Sequence determinants of a minibinder against bacterial acyl carrier protein

The target was bacterial acyl carrier protein, which carries growing acyl chains during fatty acid synthesis. Its site was a mostly helical surface where acidic side chains bordered nonpolar ones. All structures and binding effects described here were computed, and none was measured experimentally.

Target sequence: MNDQMSLSNEIQTKVNDLFIKGFEIPSEKLTPTASLYEDLGLDSLDAVDMLVHLEETFKIKVDGERLMEVRTLQNVYDLVAEVARNAGSETVAQHAPALTANV

Starting minibinder, 87 residues: SEEESEEAIAERFIEIMEFFERESKVNNKEEAIRYFARARLRYMSPSKAPRRRRIYRRILERLEELGDPDLRPFIEFIKEILEALEQ

The predicted pose of the binder on its target:
């Protein structure tokens, strides 16, 4: 339970930080129902930029076609959580590549 | 680094475009063009425009090198974005 809460918090924090700092979107516009494209004004490059950043941050790989399914900020949170959960299900032995790469 | 990030984004963008071309045959180009045609003008702030121009130029160069006629609508779309960013 607490692990889901912590991951959900981390996802929301990282996504919101990217939108505020990277896309210059006021924090008050970052509501779960906000449309990425209509309300927050992202274009396709912004969506890919977001995806690359999140894949690096959470050490996941997301099929790019999933971006067409993501319309709201909440959908972004849910997509990252789903993919991270599935990666853990496929046995993620060591997920700190910098630490494991030192050897 | 910012340069490595920009390269990764450009390559990922092209991978996604090629994926749509290859894996979703029906209406793929129309859907992809509609997806790419949004709200780009909102992000023309002076502080962000140079980075966006660099990434779109890299995408355009790679698409032109590929020479795939099925990607021509995307090439035309990217050129329109670059023109808007340079104004």
């Amino acid at each position: 339970m607490n692990d889901q809460m912590s991951l959900s918090n981390e996802i929301q924090t990282k996504v919101n930080d990217l939108f505020i700092k990277g896309f210059e979107i006021p924090s008050e516009k970052l509501t779960p129902t906000a449309s990425l494209y209509e309300d927050l004004g992202l274009d396709s490059l912004d969506a890919v930029d977001m995806l690359v950043h999140l894949e690096e941050t959470f050490k996941i790989k997301v099929d790019g076609e999933r971006l067409m399914e993501v319309r709201t900020l909440q959908n972004v949170y849910d997509l990252v959580a789903e993919v991270a959960r599935n990666a853990g299900s496929e046995t993620v032995a060591q997920h700190a590549p910098a630490l494991t790469a030192n050897v | 680094s910012e340069e490595e990030s920009e390269e990764a984004i450009a390559e990922r963008f092209i991978e996604i475009m090629e994926f749509f071309e290859r894996e979703s045959k029906v209406n793929n180009k129309e859907e992809a063009i509609r997806y790419f045609a949004r709200a780009r003008l909102r992000y023309m702030s002076p502080s962000k425009a140079p980075r966006r121009r660099r990434i779109y130029r890299r995408i355009l160069e790679r698409l032109e090198e590929l020479g795939d006629p099925d990607l021509r609508p995307f090439i035309e779309f990217i050129k329109e974005i670059l023109e808007a960013l340079e104004q």

The site included the target's Phe23 and Glu24, the stretch from Asp43 to Glu55, and Gly64 to Met68. A script chose the binder mutations, and each variant was built on and compared with the current lead, initially the starting design.

1. p.Ile9Met was predicted to weaken binding greatly. In helix 1, Ile9 had rested against the target's Asp49 and Val52. The methionine variant could not be placed reliably, so a preference for a compact, branched side chain was only an inference.

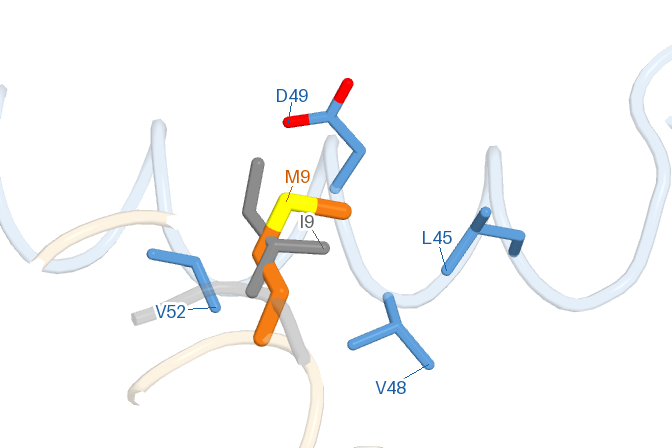
p.Ile9Met near target Leu45, Val48, Asp49 and Val52, with the old side chain gray, the new one orange and target residues blue. Each close-up shows one of several predicted models, with close polar atoms joined by dashes; the text counts only contacts that most of the models share.

2. p.Phe13Trp left computed binding essentially unchanged. The larger ring kept this helix 1 position against the target's Ser44, Leu45 and Val48 and added a hydrogen bond to Ser44, without evident benefit.

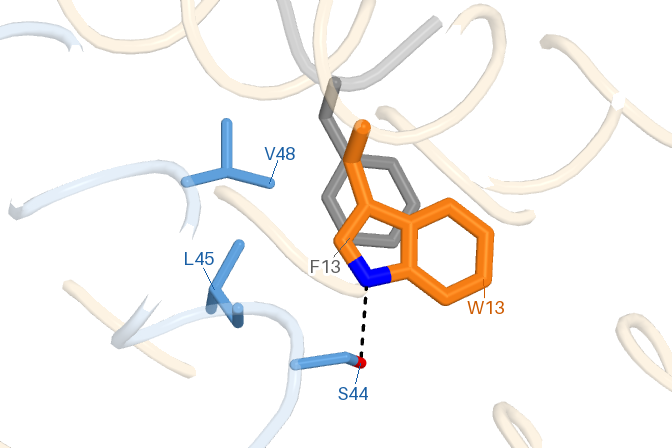
p.Phe13Trp beside target Ser44, Leu45 and Val48.

3. p.Arg38Thr was neutral in the prediction. Arg38, in helix 2, had lain against the target's Tyr37, whereas threonine only grazed Asp43. The Tyr37 contact therefore appeared dispensable.

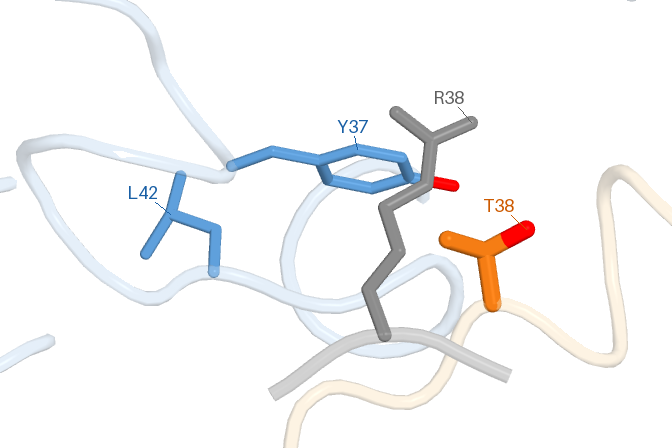
p.Arg38Thr with target Tyr37 and Leu42.

4. p.Ala8Val + p.Arg42Gln + p.Arg52Tyr made no appreciable predicted difference. Val8 leaned more fully on the target's Val52, while loop position 42 stayed out of contact. In helix 3, Tyr52 exchanged arginine's salt bridges to target Asp43 and Asp46 for hydrogen bonds to Asp46 and Asp49, and binder Lys48 paired with Asp46. Gains and losses may have cancelled.

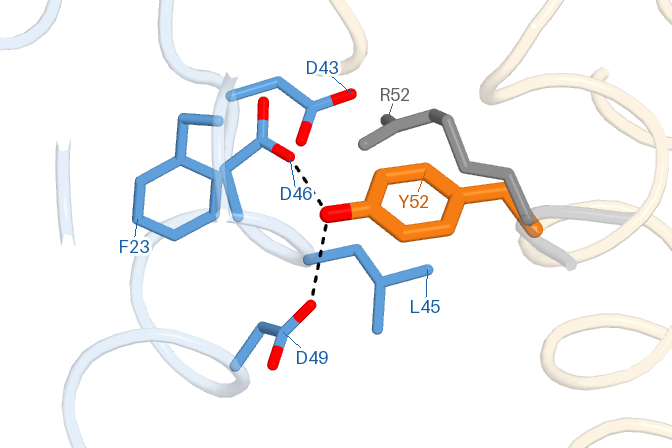
p.Arg52Tyr among target Phe23, Asp43, Leu45, Asp46 and Asp49.

5. p.Lys48Arg was predicted to strengthen binding and became the current lead. Lysine in helix 3 had lain against the target's Glu24. Arginine retained that contact, reached Phe23 and formed a salt bridge with Asp46. Its broad, flat guanidinium group probably suited a spot offering both an aromatic ring and a carboxylate.

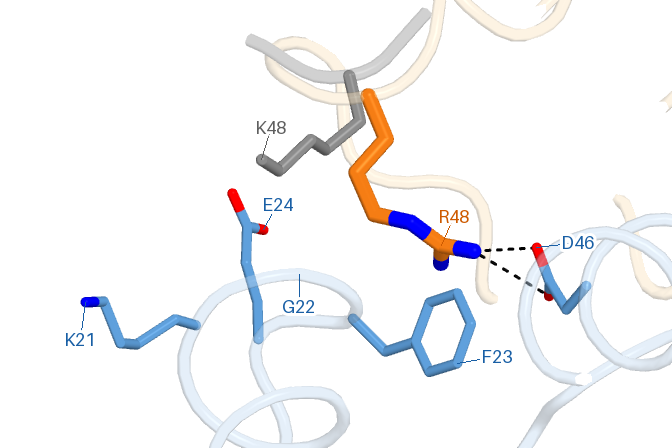
p.Lys48Arg with target Lys21, Gly22, Phe23, Glu24 and Asp46.

6. p.Phe20Glu came out behind in the prediction. The helix 1 phenylalanine had covered the target's Glu65 and Met68, but glutamate kept only Met68. Replacing a nonpolar ring with a negative charge near Glu65 plausibly cost both packing and electrostatic complementarity.

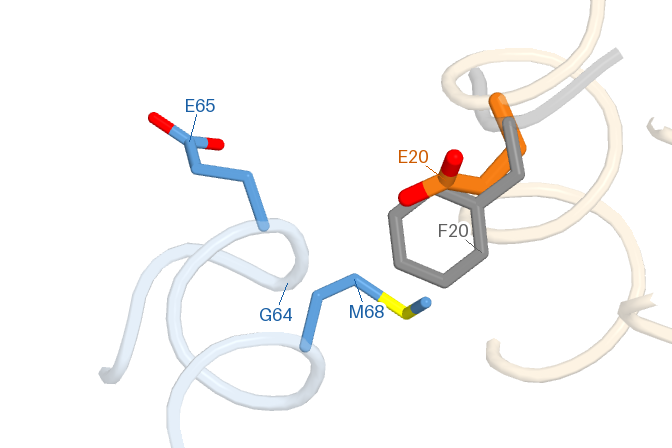
p.Phe20Glu facing target Gly64, Glu65 and Met68.

7. p.Ala32Leu + p.Arg34Gln + p.Tyr35Phe had a positive predicted effect, and these helix 2 mutations joined Arg48 in the current lead. Leu32 reached the target's Met68, where alanine had made no stable contact; position 34 remained uninvolved. Tyr35 had only brushed target Tyr37 in the preceding lead, whereas Phe35 settled against Ser44, Ala47, Leu67 and Met68. Binder Phe20 also gained target Gly64, and binder Glu31 gained Met68, although binder Phe36 left Ser44. Better nonpolar coverage was a likely explanation, but no single mutation could be credited.

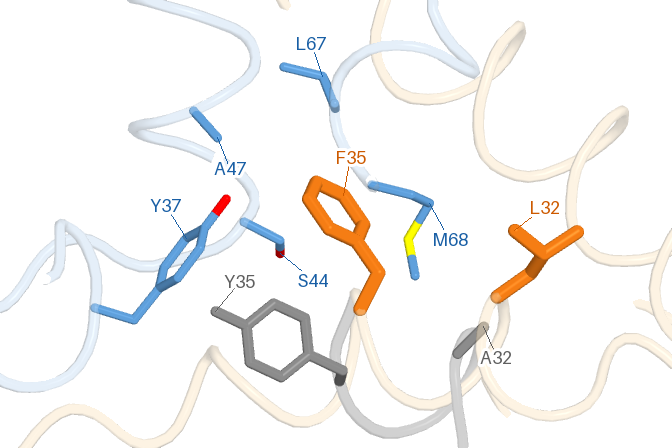
p.Tyr35Phe and p.Ala32Leu with target Tyr37, Ser44, Ala47, Leu67 and Met68.

8. p.Phe20Glu, applied to this new lead, was again predicted to destabilize the complex. Glutamate held on to the target's Met68 but lost Gly64 and Glu65, and binder Phe35 slipped from target Ala47. The ring thus seemed useful in both backgrounds.

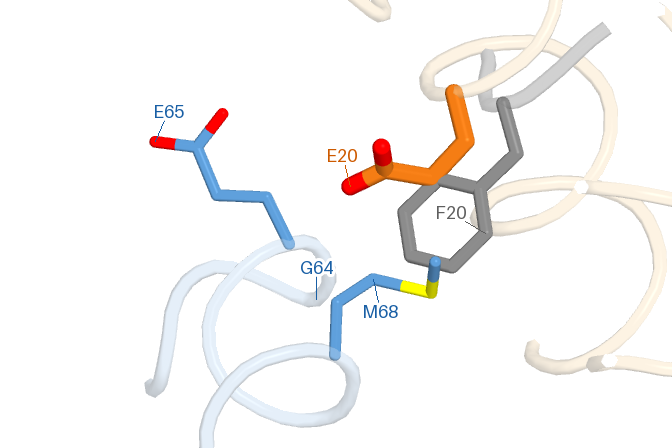
p.Phe20Glu beside target Gly64, Glu65 and Met68.

9. p.Phe20Glu + p.Asn28Arg + p.Arg38Thr sent computed binding sharply down. Glu20 traded the ring's packing for a hydrogen bond to the backbone of target Glu65. Loop position 28 made no lasting contact before or after. Thr38 gave up target Tyr37, though it also removed a positive charge near target Arg71. The mutation at position 20 probably contributed, but its share was not isolated.

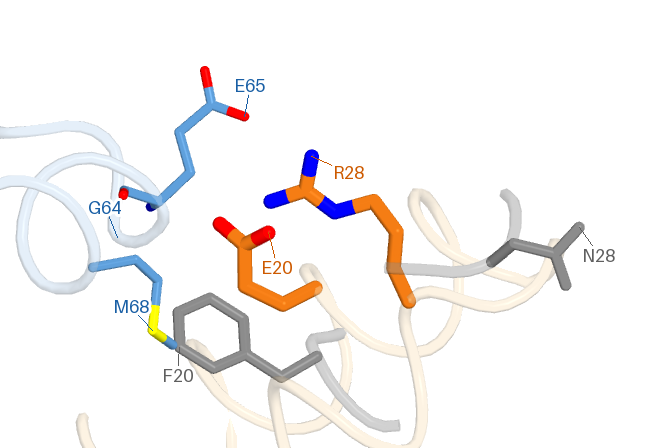
p.Phe20Glu and p.Asn28Arg with target Gly64, Glu65 and Met68.

10. p.Asn28Arg alone had a negative predicted effect. Asparagine had not engaged the target, and arginine merely skimmed its Met68, while binder Phe35 lost target Ala47. These small contact changes did not clearly explain the result.

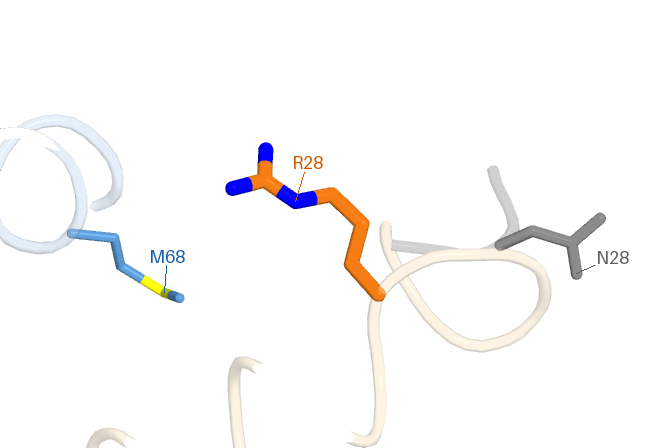
p.Asn28Arg near target Met68, with the earlier binder superposed on the new pose.

11. p.Phe35Tyr + p.Ala39Met + p.Tyr56Leu was predicted to weaken binding. Tyr35 kept the target's Ser44 and Met68 but lost Ala47 and Leu67, perhaps because its hydroxyl fitted poorly in that nonpolar patch. Loop residue Met39 pressed against target Asp43, which alanine had scarcely reached. In helix 3, Leu56 preserved contact with target Leu45 but could not reproduce tyrosine's hydrogen bond to Asp43. The individual effects remained unresolved.

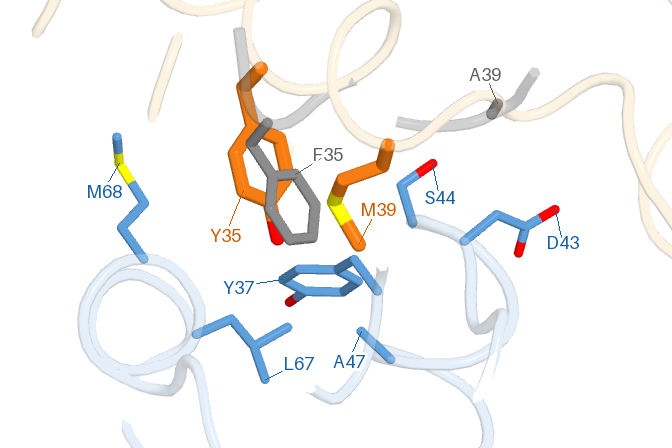
p.Phe35Tyr and p.Ala39Met among target Tyr37, Asp43, Ser44, Ala47, Leu67 and Met68.

12. p.Phe35Leu fell far behind in the prediction. Phenylalanine had spanned the target's Ser44, Ala47, Leu67 and Met68, and with leucine no dependable binding arrangement emerged. Hydrophobicity alone seemed insufficient; the ring's size and flat shape probably mattered.

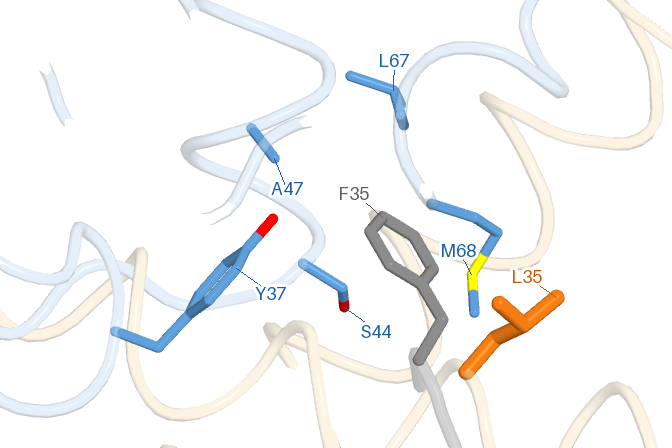
p.Phe35Leu, superposed on the earlier design's pose, with target Tyr37, Ser44, Ala47, Leu67 and Met68.

13. p.Phe19Asn lowered computed binding. The helix 1 ring had rested on the target's Glu65, which the smaller, polar asparagine no longer touched consistently. Binder Glu23 also came near Glu65, so repulsion may have added to the loss of packing.

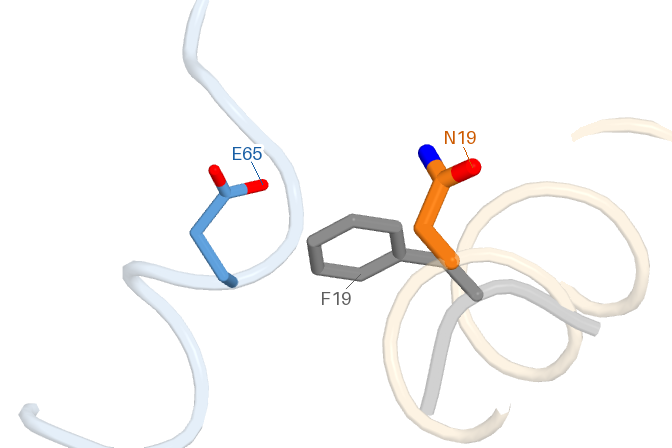
p.Phe19Asn opposite target Glu65.

14. p.Ser45Gly was predicted to destabilize the complex strongly. Serine, in the loop before helix 3, had hydrogen-bonded to the target's Glu24, and glycine made no persistent contact. Besides removing the hydroxyl, the mutation may have loosened the loop.

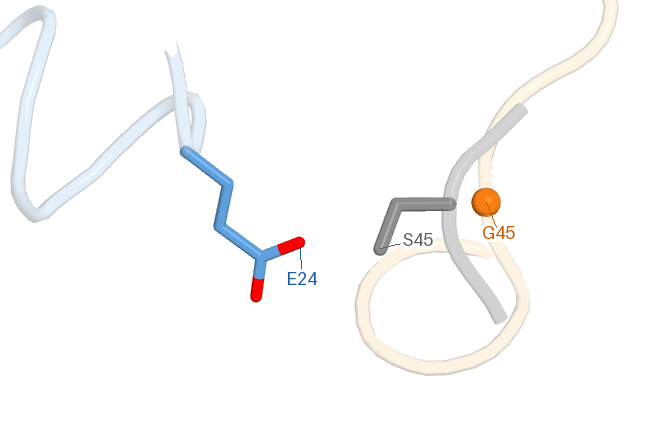
p.Ser45Gly beside target Glu24.

15. p.Ile59Val came out behind in the prediction. Ile59, in helix 3, had only just reached the target's Leu45, and the shorter valine fell out of contact. So marginal an interaction explained little, and poorer packing within the binder remained possible.

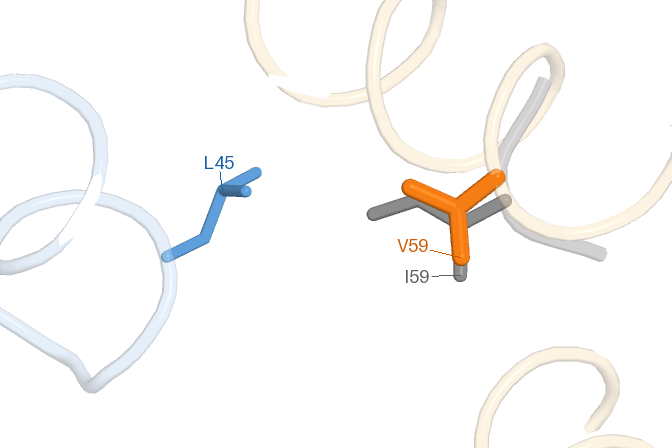
p.Ile59Val near target Leu45.

16. p.Glu31Leu had a negative predicted effect. Both side chains touched the target's Met68 from helix 2, but with leucine, binder Phe20, Leu32 and Phe35 lost target Gly64, Met68 and Ala47, respectively. The branched side chain may have disturbed its neighbors' fit.

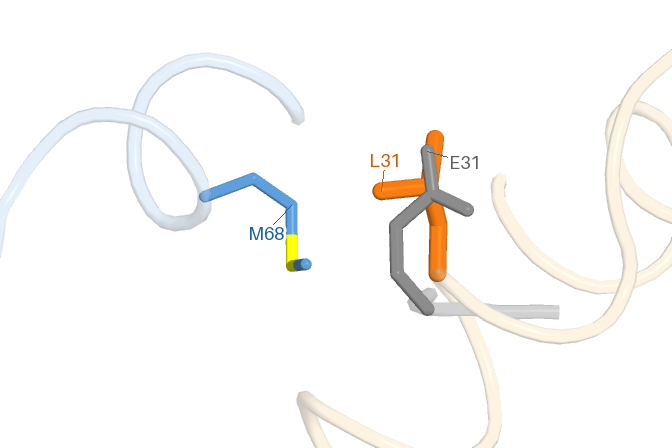
p.Glu31Leu against target Met68.

17. p.Ser5Met + p.Ile14Val + p.Phe20Glu was predicted to weaken binding severely, and the complex could not be modelled with confidence. Of these helix 1 residues, only Phe20 had steadily contacted the target, at Gly64, Glu65 and Met68. Its replacement was a likely contributor, although indirect effects of the other mutations could not be excluded.

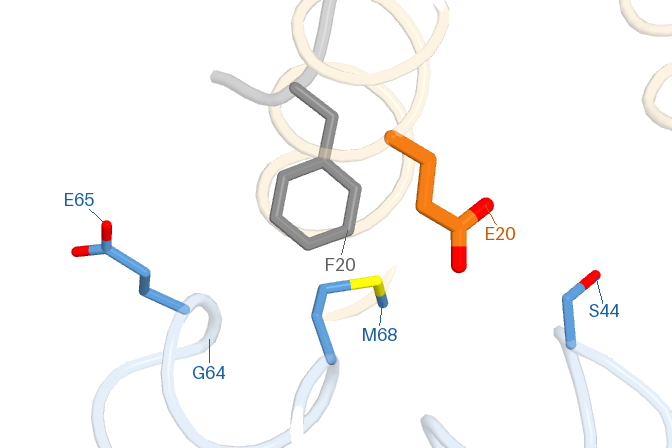
p.Phe20Glu with target Ser44, Gly64, Glu65 and Met68.

18. p.Phe13Trp + p.Ile16Leu + p.Lys29Arg brought computed binding down. Trp13 again hydrogen-bonded to the target's Ser44, though it no longer packed against it. In helix 1, Leu16 kept target Gly64 but lost Val48, and loop residue Arg29 lacked lysine's salt bridge to target Glu65. Binder Phe35 also lost target Ala47 and Leu67. The earlier neutrality of p.Phe13Trp pointed toward the other mutations, albeit in a different background.

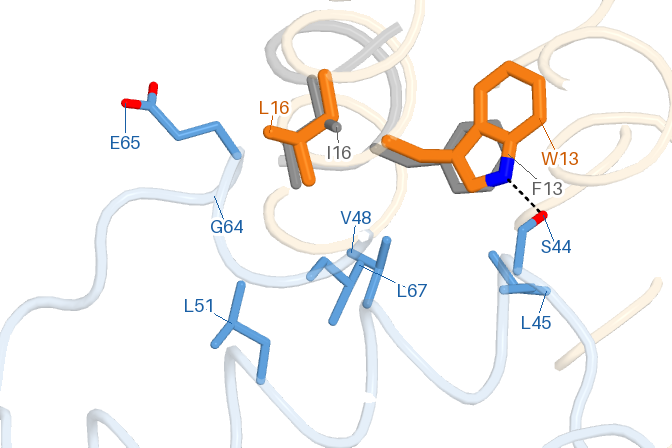
p.Phe13Trp and p.Ile16Leu among target Ser44, Leu45, Val48, Leu51, Gly64, Glu65 and Leu67.

The best design overall was variant 7, carrying p.Ala32Leu + p.Arg34Gln + p.Tyr35Phe + p.Lys48Arg. It came out far ahead of the starting design in the prediction, with a confidently modelled interface.

Final sequence: SEEESEEAIAERFIEIMEFFERESKVNNKEELIQFFARARLRYMSPSRAPRRRRIYRRILERLEELGDPDLRPFIEFIKEILEALEQ

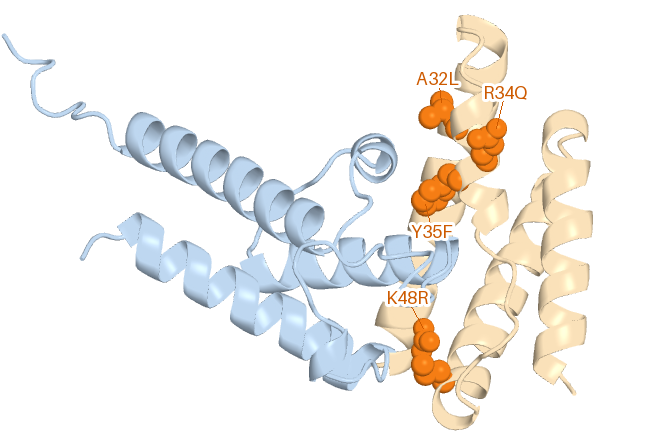
The final complex, with the target pale blue, the binder pale orange and side chains differing from the start shown as orange spheres.

The predictions favored closely fitted nonpolar side chains on the target's helices. Binder Phe35 covered target Ala47, Leu67 and Met68, supported by binder Leu32, while binder Phe19 and Phe20 lay over the region around target Glu65. Along the target's Ser44 to Val52 stretch, the preferred design kept isoleucine at binder positions 9 and 16 and an aromatic ring at 13.

For the target's acidic residues, the predictions favored positive charges and hydrogen-bond donors, most clearly binder Arg48 at Asp46 and binder Ser45 at Glu24. Binder Arg12, Lys29, Arg51, Arg52 and Tyr56 supplied further polar contacts, though none was tested alone. Position 38 appeared tolerant. The changes to avoid, by these calculations, were swapping the rings at 19, 20 or 35 for the smaller or acidic residues tried, removing the Ser45 hydroxyl, and introducing Met9, Arg28, Leu31 or Val59.